User: A phenylalanine sits on a short helix beside the sheet of UPF0237 protein LFW28022_02133. How does this 91-residue minibinder meet that site?

Target: MPKDLVFITVIGKDQKGIIARLSNAVFRHNINIEDLNQKVMEGYFVMTMLADMAESKASISDLKKEFAEIEKQMDLKIQVQHENIFKAMHRV

Starting binder: MNKKEAKKLIDNFHRQARGGASPRIWLKTAKRIFEELAKALEDKDDKQLAKVLVKIVEEHQANVDTTSAKSLEKAKVTLLNASLQLLDEVN

A model of the two together, with the target as the first chain:
Amino acid sequence: MPKDLVFITVIGKDQKGIIARLSNAVFRHNINIEDLNQKVMEGYFVMTMLADMAESKASISDLKKEFAEIEKQMDLKIQVQHENIFKAMHRV
Amino acid sequence: MNKKEAKKLIDNFHRQARGGASPRIWLKTAKRIFEELAKALEDKDDKQLAKVLVKIVEEHQANVDTTSAKSLEKAKVTLLNASLQLLDEVN
């Protein structure tokens, strides 16, 4: 089955449970986490998760709705973007 | 810098990153974006987050020659998404 990769970027104040909340949300939608990179600097959290949605019935819109609740509860900013956003045209 | 002008810088970053510009070029644009966002944002936490992102870009600039292409690709995504999220907070 071909992969359906998205990037999930989270920024905001560092606090306990950010990764746990996001990981649980994507797991509940049958989404595999392929990679995760985080940086904590001066009390602020910046993370990008690479997730495979190929086996999920959820849409990006469904994920955004669920993440909007996490954004509100934890005062975070969360963005979901397809991995193809930066592909160069040189492979056409 | 106002919201419209900040969006133009972010669009330029996106075109550079998508168009195969070297990491030195799009990192320079990203730094300018977060410096201008730090000036334009009024919320104290948003402003500080923009300042932190300037430092994160500076770290990438310092390590650009020793960072893998895969790691730089992840940095591009992070910086674009962070810039869009903070742009939404500019009045």

Reply: That residue, target F86, touches binder helices 1 and 4. Helices 3 and 4 cover the target's strands around I11, M41 and Y44. Every structure and change in binding discussed here is computed, and none is a laboratory measurement.

User: The start is the current lead. What does the substitution T78N do in helix 4, where the threonine hydrogen-bonds to target T48?

Reply: It brings a large predicted loss. Asparagine still bonds to target T48 and rests against it, but binder E89 loses its salt bridge to target K77. Threonine's branched shape may matter alongside its hydrogen bond.

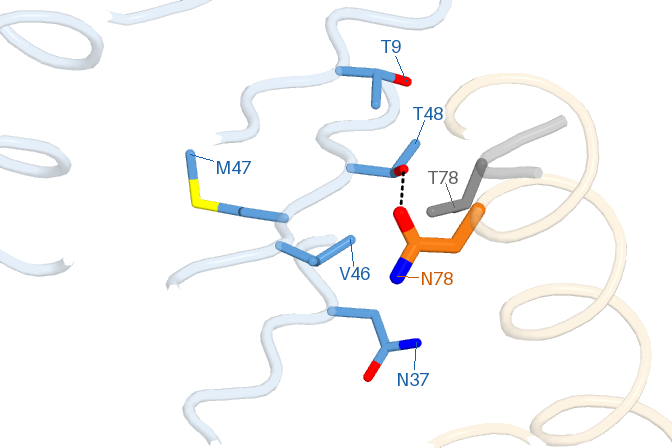
T78N near target T9, V46 and T48, with the old side chain gray, the new one orange and target residues blue. In every panel, a dashed line is a polar contact in that particular model; some don't hold up in repeat predictions, and the text doesn't count them.

User: In helix 3, Q48 bonds to target E42 and touches Y44, while binder L49 contacts target I11 and Y44. What about Q48Y with L49D?

Reply: The variant is a far poorer predicted binder. It cannot be placed reliably, so its contacts are unknown. Burying a charge against a nonpolar patch is a plausible cause, though the tyrosine could contribute.

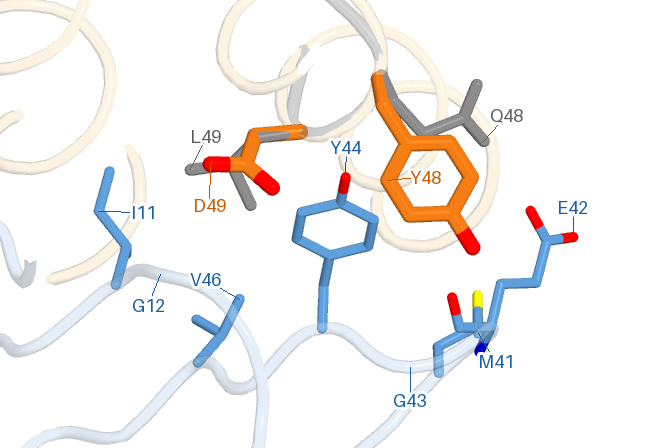
Q48Y and L49D, laid onto the earlier design's pose, near target I11, E42 and Y44.

User: And L53Y with L86Q? Binder L53 grazes target V46, and binder L86 lies against target I11 and K77.

Reply: Computed binding goes down sharply. The tyrosine reaches target I11 and V46, but the glutamine finds no stable partner, and binder D45 loses its bond to target Y44. Crowding or lost nonpolar contact could be responsible.

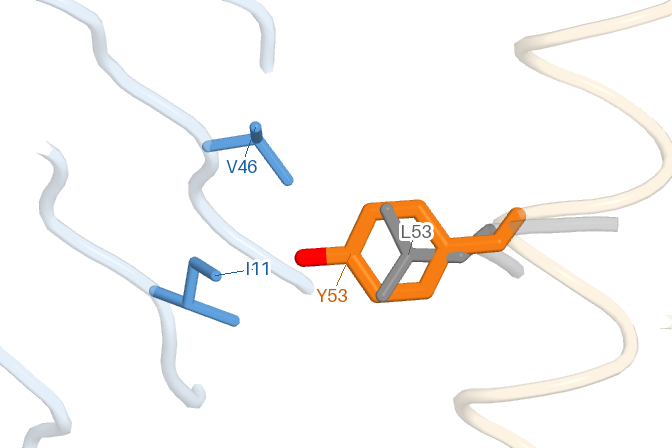
L53Y beside target I11 and V46.

User: Binder Q85, in helix 4, bonds to the backbone of target T9 and K77 and touches I11, K77 and Q79. How does Q85F fare?

Reply: Predicted binding is about level, so the start remains the current lead. The ring meets target I11, K77 and I78, perhaps making up for the lost hydrogen bonds with nonpolar contact.

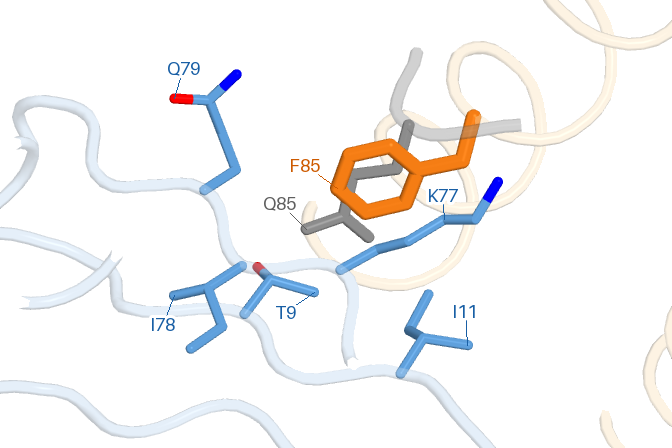
Q85F among target I11, K77 and I78.

User: What about K55D? This helix 3 lysine leans on target M41 and forms a salt bridge with E42.

Reply: The modelled interface deteriorates badly. Aspartate puts a negative charge beside target E42, probably turning attraction into repulsion, and the contact with target M41 goes too.

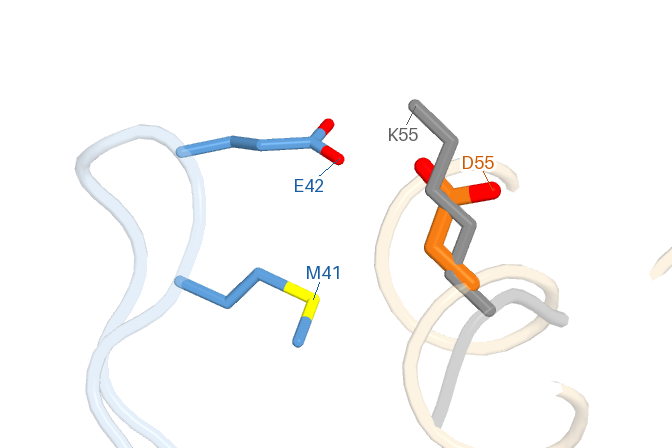
K55D beside target M41 and E42.

User: This round pairs R18E with T78I. Binder R18, in helix 1, skims target residues I85 to A88, and binder T78 bonds to target T48.

Reply: The predicted effect is negative. Glutamate touches target A88, while isoleucine meets target T48 without a hydrogen bond. The missing hydroxyl may be the cost, but the charge reversal cannot be excluded.

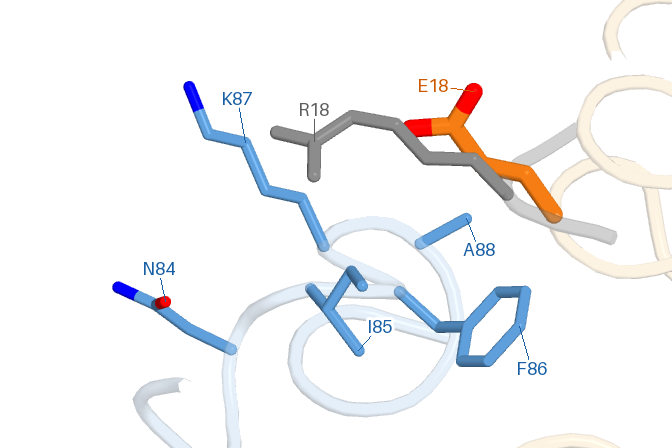
R18E near target I85, F86, K87 and A88.

User: Binder L80 rests on target F86. What happens with L80G?

Reply: Computed binding hardly moves, and the substitution is set aside. Glycine only brushes target F86, suggesting that the leucine contributes little here.

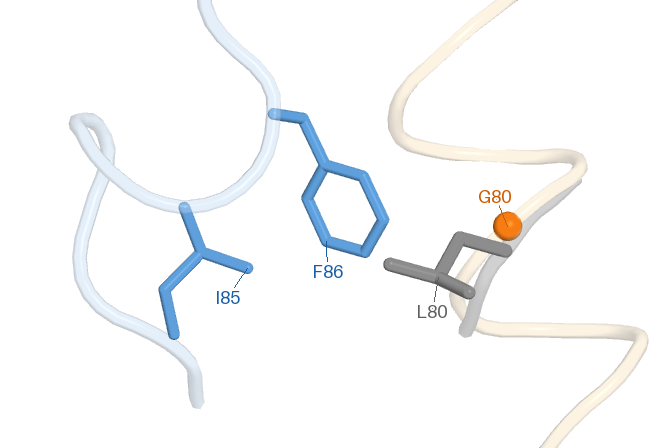
L80G near target I85 and F86.

User: How about V52I with Q85W? Binder V52 touches target M41, E42 and Y44, and the glutamine bonds to the backbone of target T9 and K77.

Reply: Together they make a poorer predicted binder. Isoleucine keeps the valine's partners, and tryptophan spreads over target T9, I11 and K77 to Q79, but binder D46 loses its salt bridge to target K77. Extra bulk at either position may disturb its neighbours.

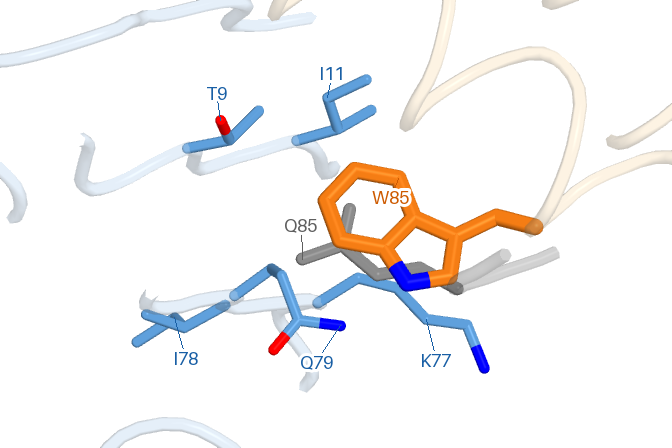
Q85W among target T9, I11, K77, I78 and Q79.

User: And Q85I alone, replacing that same backbone-bonding glutamine?

Reply: The modelled interface improves, and this variant becomes the current lead. Isoleucine nestles against target I11, K77, I78 and Q79, although binder E89 loses its salt bridge. A compact nonpolar side chain seems to fit these strands better than an amide or a large ring.

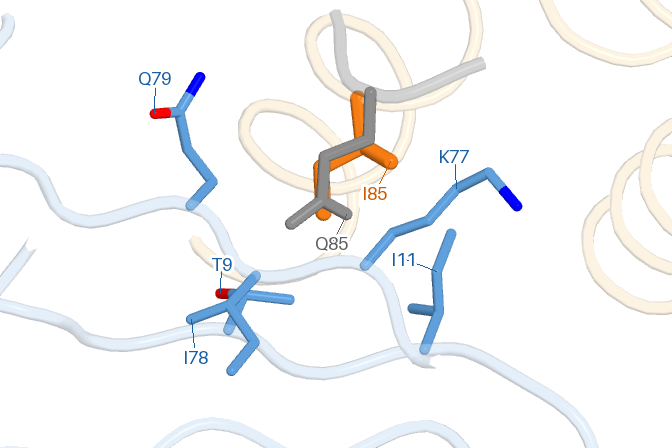
Q85I among target I11, K77, I78 and Q79.

User: Binder I85 now fills that spot, and binder D46 pairs with target K77. What do D46Q and I85N do together?

Reply: They cause a large predicted loss. The glutamine has no lasting contact, while asparagine touches target I11 and bonds to the K77 backbone. Removing the aspartate's charge and making the packing spot polar could both hurt.

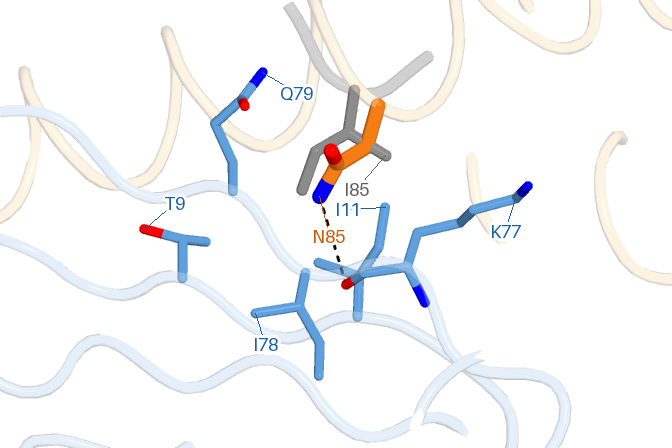
Binder I85N near target I11, K77 and Q79.

User: What about T78S, at the threonine that bonds to target T48?

Reply: The predicted effect is strongly negative. Serine only grazes target T9 and T48, the bond disappears, and binder D45 loses its salt bridge to target K13. Threonine's methyl group probably helps hold its hydroxyl in place.

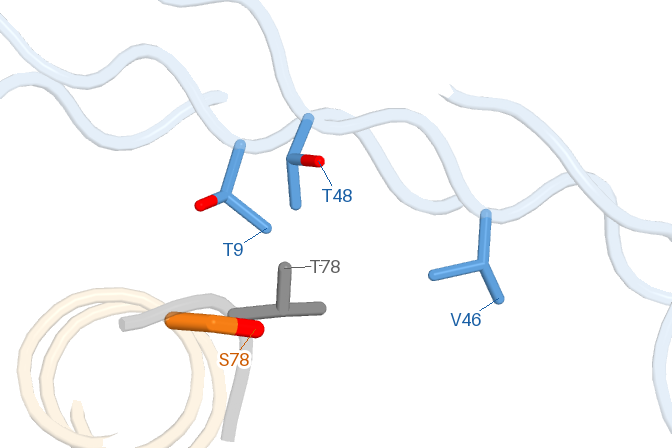
T78S near target T9, V46 and T48.

User: Binder E59 forms a salt bridge with target K39, and binder L84 touches target R91. How do E59D and L84R fare?

Reply: Computed binding goes down steeply. Aspartate keeps the bridge and touches target M41, while arginine skims target Q79. Binder H14 and A17 lose contact with target F86, so helix 1 may shift, but the contacts don't show which substitution is responsible.

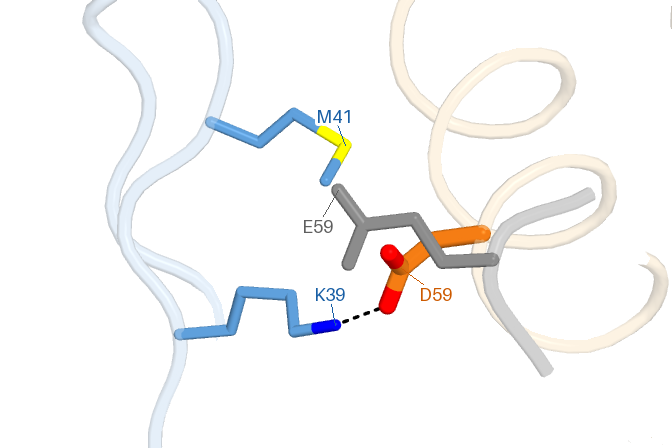
E59D beside target K39 and M41.

User: In helix 4, K76 touches target F86 and binder V77 touches target F7. What comes of K76V with V77I?

Reply: The predicted effect is roughly neutral, and neither is kept. Isoleucine stays on target F7, while the new valine has no consistent partner. Helix 1 loses contact with target F86 here too, so that alone seems tolerable.

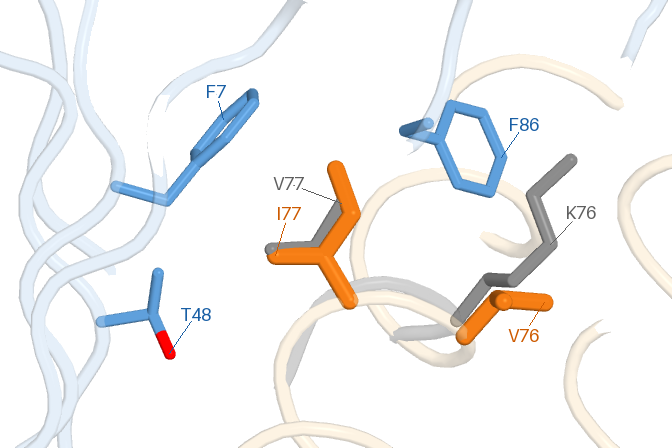
K76V and V77I near target F7, T48 and F86.

User: And K76Y with L80F? In the current lead, the lysine contacts target F86 and the leucine contacts target I85.

Reply: This is a better predicted binder, and both join the current lead. Tyrosine lies against target F86 and M89, and phenylalanine against target I85 and F86. The broad rings probably enclose the target's phenylalanine more fully, though neither can be credited alone.

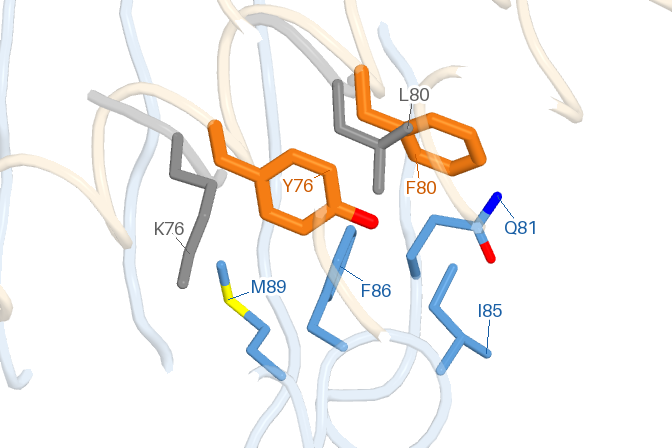
K76Y and L80F near target I85, F86 and M89.

User: What about E73Y with A82S? Binder E73 has no regular partner, and binder A82 lightly touches target T9 and I11.

Reply: The pair gives a predicted gain and is carried forward. The new tyrosine meets target F7 and F86, and binder Y76 gains a bond to the target F86 backbone. Serine only brushes target T9, I11 and V46. Added aromatic packing is a plausible reason, but the serine's share is unknown.

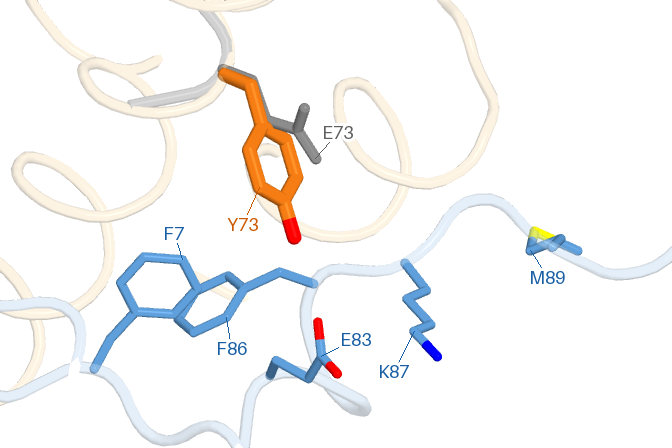
E73Y near target F7, F86 and M89.

User: Neither K8 nor N12 in binder helix 1 stays in contact with the target. What do K8A and N12Q change?

Reply: Computed binding is essentially unchanged, and the current lead stands. Neither replacement engages the target, presumably because both lie outside the interface.

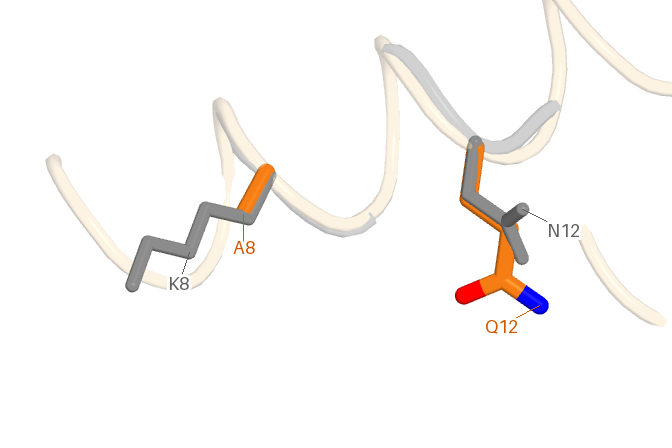
K8A and N12Q, with no target residue close enough to be drawn.

User: Binder L49 sits against target I11, G12 and Y44. How does L49I compare?

Reply: The prediction is about the same, so leucine stays. Isoleucine keeps target I11 and Y44 but misses G12, suggesting that nonpolar cover matters more here than exact branching.

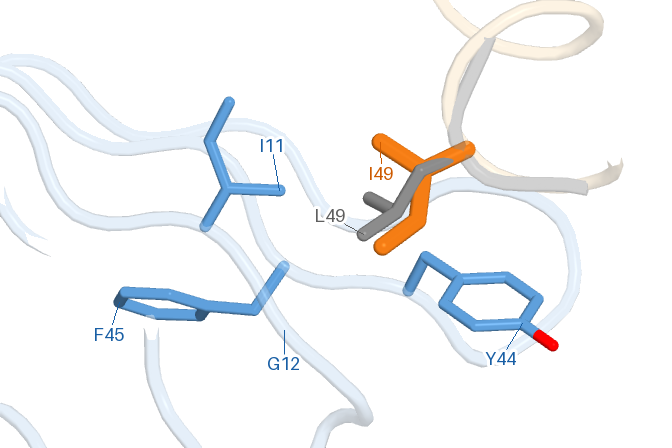
L49I beside target I11, G12 and Y44.

User: Binder N81 hydrogen-bonds to target T9 and touches Q79. What does N81L do?

Reply: The modelled interface holds level, and the substitution is not adopted. Leucine contacts target F7, T9, Q79, Q81 and F86, but the bond to T9 goes, as does binder Y76's bond to the target backbone. Wider packing may simply offset those losses.

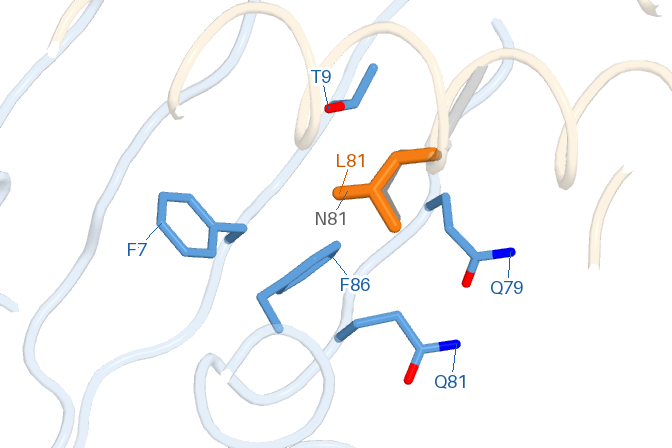
Binder N81L among target F7, T9, Q79, Q81 and F86.

User: Which variant ranks highest, and what does this target want from a binder?

Reply: The top variant carries E73Y, K76Y, L80F, A82S and Q85I, and is a far better predicted binder than the start, with a confidently modelled interface.

Its sequence: MNKKEAKKLIDNFHRQARGGASPRIWLKTAKRIFEELAKALEDKDDKQLAKVLVKIVEEHQANVDTTSAKSLYKAYVTLFNSSLILLDEVN

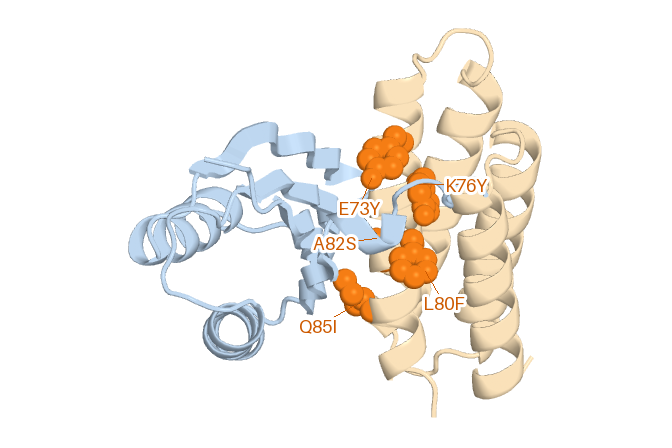
The whole final complex, with the target pale blue, the binder pale orange and side chains that differ from the start as orange spheres.

The predictions favor aromatic side chains at binder positions 73, 76 and 80, gathered around target F86, although these appear only in paired substitutions. Over the sheet, they favor isoleucine at binder position 85, beside target I11, and threonine at binder position 78, bonded to target T48. Nonpolar binder residues L49, V52 and I56 cover the patch formed by target I11, M41, Y44 and V46. Around it, binder K55 pairs with target E42, and binder D45, D46 and E59 pair with target K13, K77 and K39, respectively.

The predictions argue most directly against aspartate at binder position 55 and serine or asparagine at 78. Paired substitutions also caution against a charge at 49, extra bulk at 53, tryptophan or asparagine at 85, and a polar residue at 86. Binder positions 8, 12 and 81 appear more forgiving.